The site on this target, a DUF4219 domain-containing protein from Mesangiospermae, poses a problem of mixed chemistry. Its helices set lysines, arginines and glutamines beside aliphatic side chains, while its loops offer a run of alanines and a tryptophan. A binder has to cover nonpolar surface while accommodating the charged and polar groups around it.

The target sequence is: MGSNGNAMGTAQPLIPIFKGEGYAFWSIRMKTLLRSQDLWDLVEQGYADPDDEGKLRENRKKDSKALVIIQQAVHDSVFSRIAAAATSKQAWLIFCKRSSKAIQGSSW

The starting design, an 87-residue minibinder with two helices, is: NGPLTPEQFREGLEQIALYRTFLRNYRRMIANLAEELEDQIAAGDGAESLRQQALTAYALQAAIQSYLDFKRRKRDFTAEVARRAAM

In silico complex, binder last:
């Protein structure tokens, strides 16, 4: 899945792209970016669904921002697996597990 | 390009369901990011607020592009499954 291949290289925020190697360095840069946006704690720890509607809405907005940033930080060959994740924590965990092994495309 | 095996058909249906999940997630993310951007604009225009708006707008654009791409891919993939299932 290659939805962003030709538009993202010239004027975009500095989001590091993981291509299957160098996970340790990539992950440090990603954590730094997410911390700079006050998003890393939510990615690492997730969030509960509090009874407070305002807090829940705030968490969902922050999570959606973090999730898109993570999705933009992976090569298209792994994108489809993490695109199904409903939260940034899920995407981070799924991606990290798959980054230690070769990522396979669909059977189609 | 031949007819589908039972396993291939099952995998095709699973992929279609996955596209539906992608689309639902992106619709939700688009709504959340649009609301955040409106809130950020209303909150002010200092240098930090403008940086946050720019990243939020970028994320919103990326989510919209992903939604449109997955919508097209789901349409095309569903048609191909149907075509091969009819062989």
């Amino acid at each position: 899945m290659g939805s962003n291949g030709n538009a993202m290289g010239t004027a975009q925020p500095l989001i590091p792209i993981f291509k299957g190697e160098g996970y340790a360095f990539w992950s440090i840069r990603m954590k730094t970016l997410l911390r700079s946006q006050d998003l890393w704690d939510l990615v690492e720890q997730g969030y509960a669904d509090p009874d407070d509607e305002g807090k829940l809405r705030e968490n969902r907005k922050k999570d959606s921002k973090a999730l898109v940033i993570i999705q933009q930080a992976v090569h298209d060959s792994v994108f489809s697996r993490i695109a199904a994740a409903a939260t940034s924590k899920q995407a981070w965990l799924i991606f990290c597990k798959r980054s230690s092994k070769a990522i396979q495309g669909s059977s189609w | 390009n031949g007819p589908l095996t039972p396993e291939q058909f099952r995998e095709g249906l699973e992929q279609i369901a996955l596209y539906r999940t992608f689309l639902r997630n992106y619709r939700r993310m688009i709504a959340n990011l649009a609301e955040e951007l409106e809130d950020q604009i209303a909150a002010g225009d200092g240098a930090e607020s403008l940086r946050q708006q720019a990243l939020t707008a970028y994320a919103l654009q990326a989510a919209i592009q992903s939604y449109l791409d997955f919508k097209r891919r789901k349409r095309d993939f569903t048609a191909e499954v149907a075509r091969r299932a009819a062989m």

All structures and binding outcomes here come from computational prediction, not measurement.

What does F22I do in the binder's first helix, where F22 rests against target A83 and A84? Computed binding goes up, and this candidate becomes the running best. I22 keeps both contacts, and binder Y26 now reaches target A83 too. A smaller, branched side chain may let the helix settle more closely against the alanine loop.

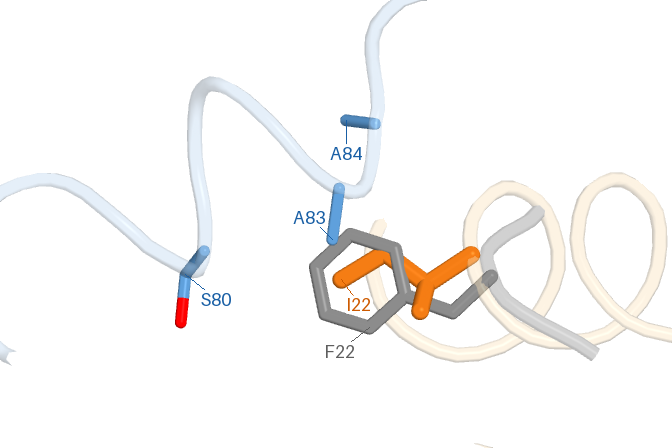
F22I is shown with the old side chain in gray, the new one in orange, and target S80, A83 and A84 in blue. In every panel, a dashed line is a polar contact in that particular model; some don't hold up in repeat predictions, and the text doesn't count them.

How does Y26D fare, replacing a first-helix tyrosine that hydrogen bonds to target Q71 and lies against Q71 and A83? The prediction hardly moves, so Y26 stays. The aspartate has no steady partner, but binder T21, I22 and Q52 gain contacts with target A84, S80 and Q37, respectively, which may offset the missing ring.

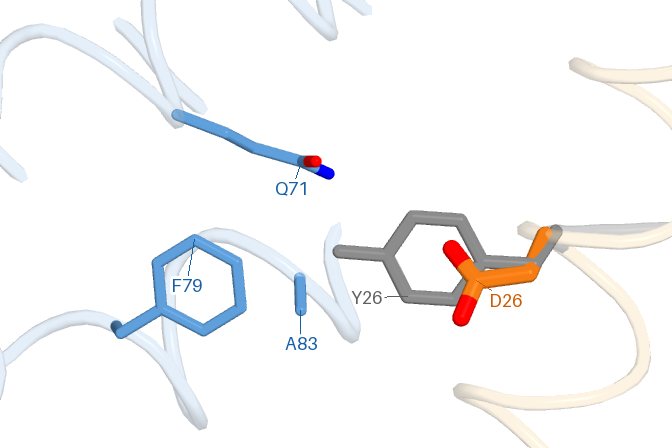
Y26D is shown with target Q71, F79 and A83.

What happens with M29Y, at a first-helix position touching target S64, L67 and V68? The predicted loss is large, and the substitution is dropped. The calculation cannot place this binder with confidence. A rigid aromatic ring is probably too bulky for the space that flexible methionine occupies.

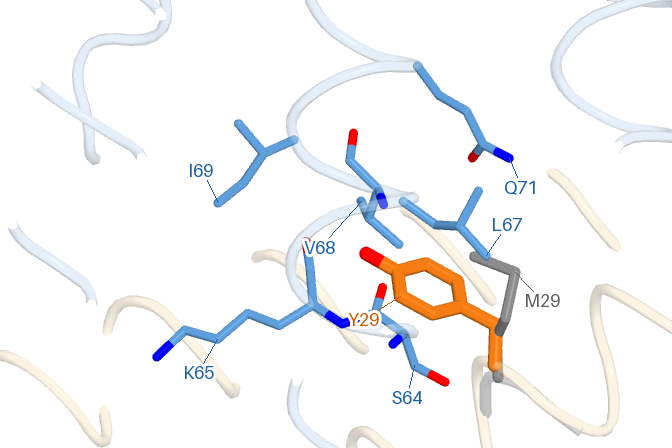
M29Y is laid onto the earlier design's pose near target S64, L67, V68 and Q71.

In the second helix, what comes of A59L, where alanine meets only target V68? It brings a predicted gain and is carried forward. L59 spans target K65, V68 and I69, while some first-helix contacts shift. Leucine likely fills nonpolar space that a methyl group leaves open.

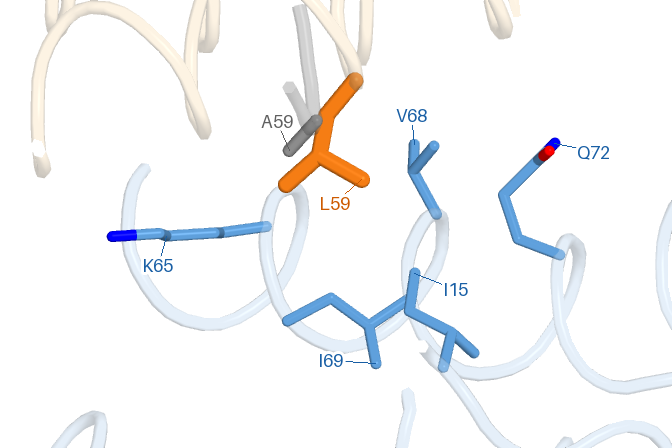
A59L appears with target I15, K65, V68, I69 and Q72.

How does M29S compare, with the methionine now lying against target S64 and L67? The calculation favors it, and it joins the running best. Serine only grazes target S64, L67 and V68. Binder L18 and T21 gain contact with target A84, and binder Y26 with target F79, although binder I22 and N25 give up contacts with the alanine loop. Taken with the tyrosine result, this suggests a tight spot where a small residue lets the helix sit better.

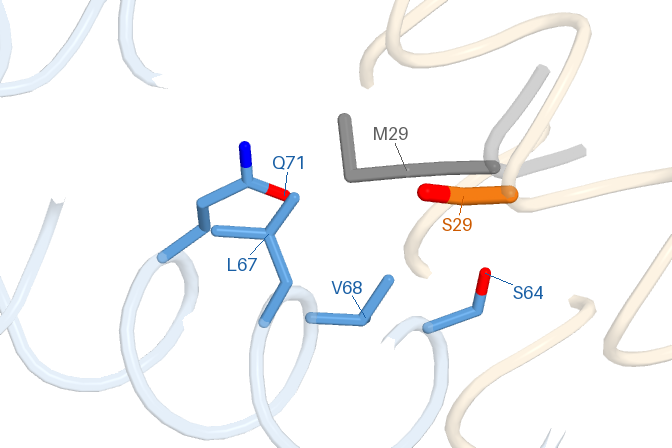
M29S is drawn beside target S64, L67, V68 and Q71.

What is the effect of R51N, at a second-helix arginine with no stable target contact? Computed binding is about level, and R51 is retained. Asparagine finds no partner either, so the charge here seems to matter little.

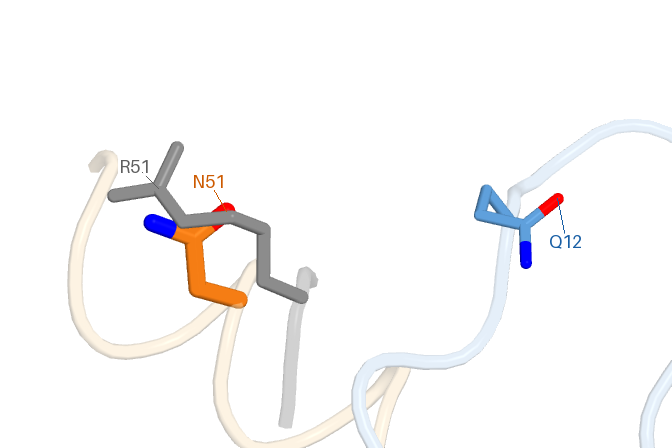
R51N is shown with target Q12.

One turn along, what does L55N do where leucine leans on target Q37 and K65? Computed binding goes down, so the leucine stays. N55 hydrogen bonds to target Q37, but the packing disappears, as do the hydrogen bonds from binder Q52 to target Q37 and K65. The new polar contact apparently cannot repay those losses.

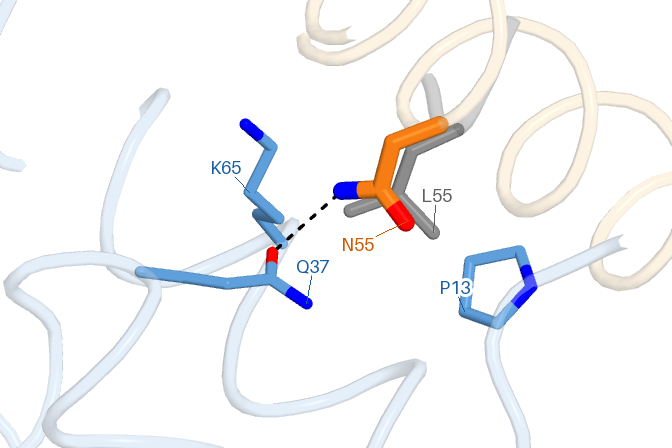
L55N appears with target P13, Q37 and K65.

How does R73K turn out, given that this second-helix arginine forms a salt bridge with target D76? There is no clear predicted change, and the running best stands. Lysine keeps the charge but makes no lasting contact. The bridge may be worth little, as is common for ion pairs exposed to water.

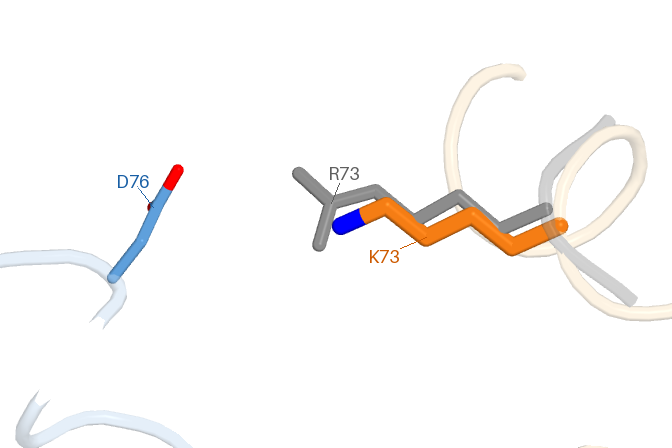
R73K is drawn with target D76.

What follows from T56A, at a second-helix threonine that just brushes target K65? The candidate is disfavored by the calculation and set aside. Alanine makes no steady contact. Binder A63 loses target V68, and binder Y26 trades target F79 for a hydrogen bond to Q71, while contacts with target A84 return. The binder may shift as a whole, but the local contacts do not explain the result.

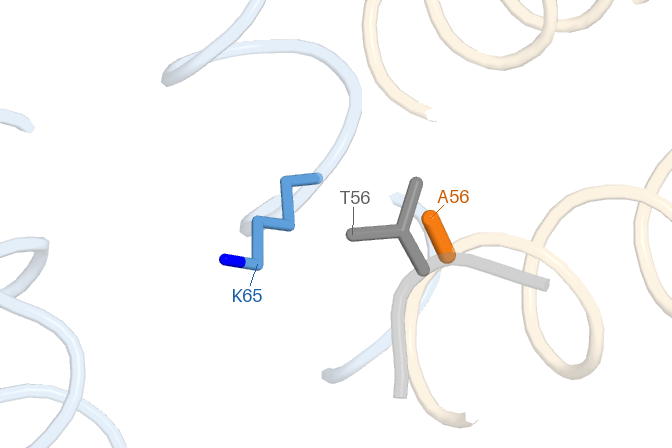
T56A is shown beside target K65.

What about E36L, where a first-helix glutamate touches target K61 and forms a salt bridge with it, close to target E58? The result is a predicted gain, and the running best takes it up. L36 lies against target K61 and K65. It probably helps both by removing repulsion from target E58 and by covering the hydrocarbon stems of the lysines.

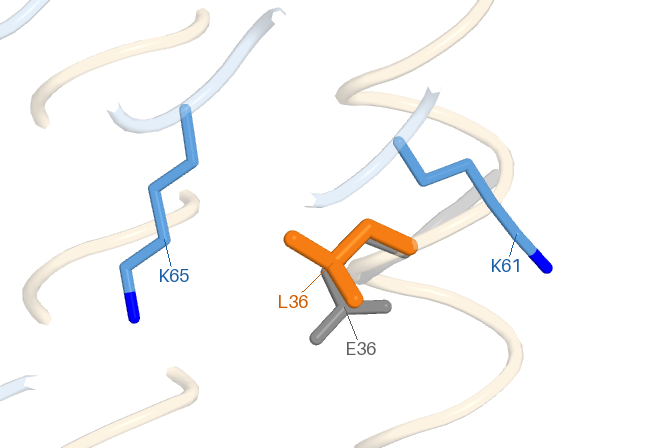
E36L appears with target K61 and K65.

How does the interface respond to L33K, at a first-helix leucine seated against target K65 and V68? Computed binding drops steeply, and L33 is kept. No reliable bound arrangement emerges. A plausible cause is that lysine brings a charge onto nonpolar surface already flanked by the target's own lysines.

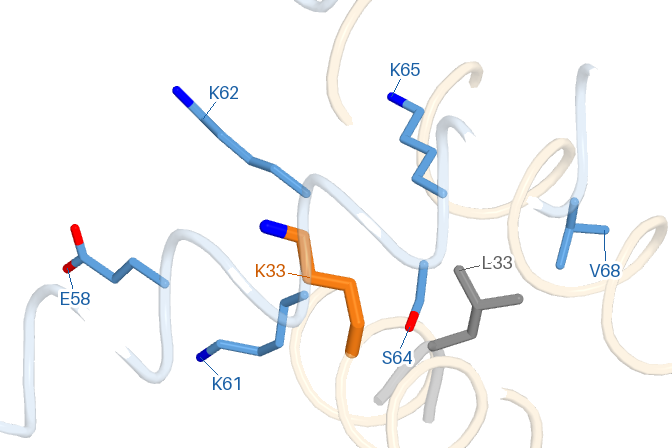
L33K is overlaid on the earlier design's pose near target K61, K62, K65 and V68.

In the binder's N-terminal loop, what does L4M change where leucine contacts target W108? The calculation shows no real preference, so L4 remains. Methionine does not hold the tryptophan contact, while binder N25 gains a hydrogen bond to the backbone of target A84. Either the loop contact is minor or the two changes balance.

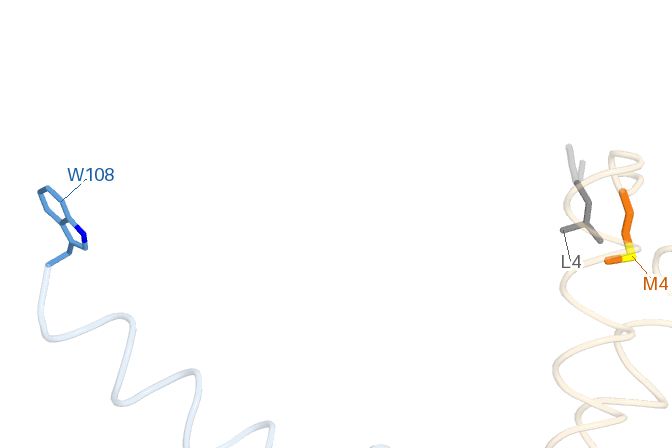
L4M is shown with target W108.

What does the charge reversal E80K do at a second-helix position that only skims target W108? Predicted binding stays much the same, and the substitution is not adopted. Lysine has no persistent contact, consistent with a peripheral position that accepts either charge.

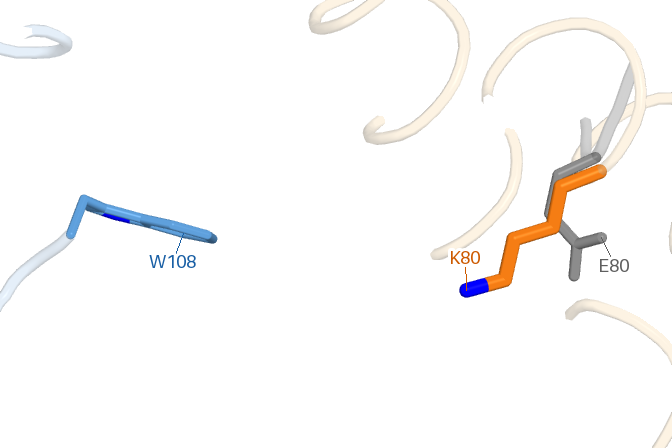
E80K is drawn with target W108.

How does K71R fare, at a second-helix lysine with no regular partner on the target? It is neutral in the calculation, leaving the running best as it is. Arginine also stays clear of the target, which likely explains the indifference.

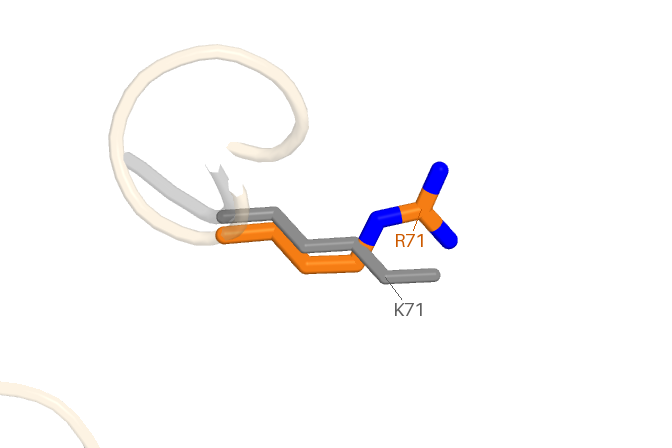
K71R is shown with no target residue close enough to be drawn.

What results from R28A, where a first-helix arginine hydrogen bonds to the backbone of target A86? Computed binding holds roughly steady, and R28 stays. Alanine lightly touches target S64, binder L33 also picks up that serine, and binder N25 bonds to the backbone of target A84. These adjustments may make up for the lost bond.

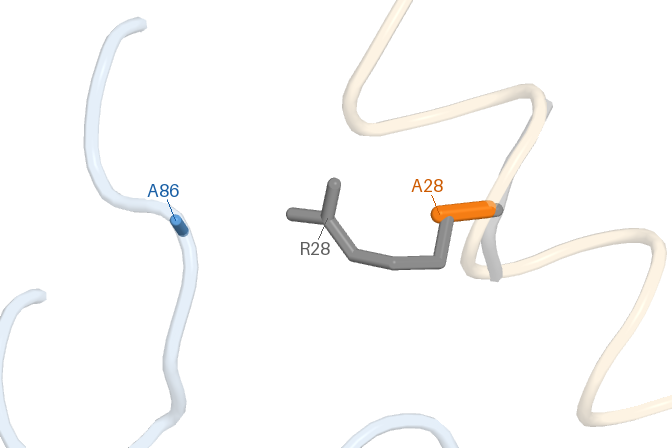
R28A appears with target A86.

Early in the first helix, what does Q8V do to a residue whose backbone hydrogen bonds to target W108? Neither a gain nor a loss is predicted, so Q8 is retained. Valine preserves the bond, which needs no particular side chain, and adds packing against target S107 and W108. Extra contact at this possibly mobile end of the target seems to count for little.

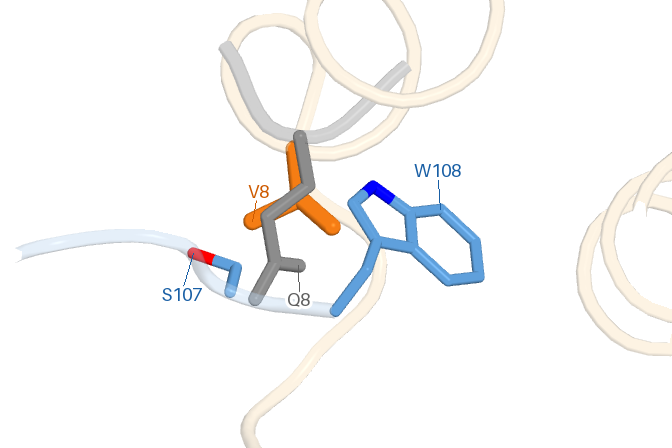
Q8V is shown with target S107 and W108.

What happens with F77M, where a second-helix phenylalanine lies against target W108? The calculation disfavors it, and F77 stays. Methionine fails to maintain that contact. Binder Y26 and F70 also lose target F79, and contacts around the alanine loop rearrange. The aromatic ring may anchor the tryptophan and thereby steady the neighboring interface.

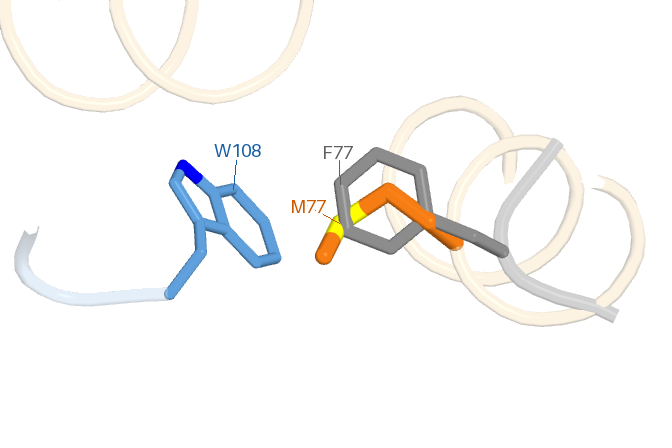
F77M is drawn beside target W108.

The best design overall carries F22I+M29S+E36L+A59L, with a large predicted gain over the start and a confidently modelled interface.

Its sequence is: NGPLTPEQFREGLEQIALYRTILRNYRRSIANLAELLEDQIAAGDGAESLRQQALTAYLLQAAIQSYLDFKRRKRDFTAEVARRAAM

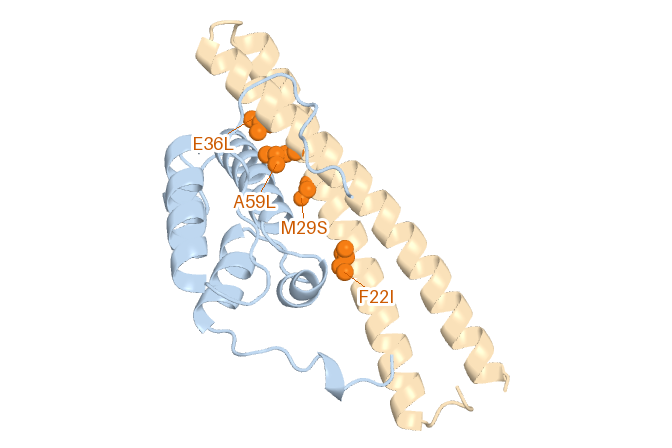
The whole final complex is shown with the target in pale blue, the binder in pale orange, and the side chains that differ from the start as orange spheres.

Against this target, the predictions favor leucines at binder positions 33, 36, 55 and 59, covering target V68, I69 and the stems of K61 and K65. They prefer a small side chain such as serine at binder position 29, and isoleucine over phenylalanine at 22, beside the target's alanine loop. They also favor keeping binder F77 against target W108 and, for less evident reasons, binder T56. The substitutions tried at binder positions 4, 8, 26, 28, 51, 71, 73 and 80 make little computed difference, even when a hydrogen bond or salt bridge is lost. The choices most strongly disfavored in the binder are a bulky ring at 29 and a positive charge at 33, followed by a polar amide at 55, alanine at 56 and a flexible chain in place of the ring at 77.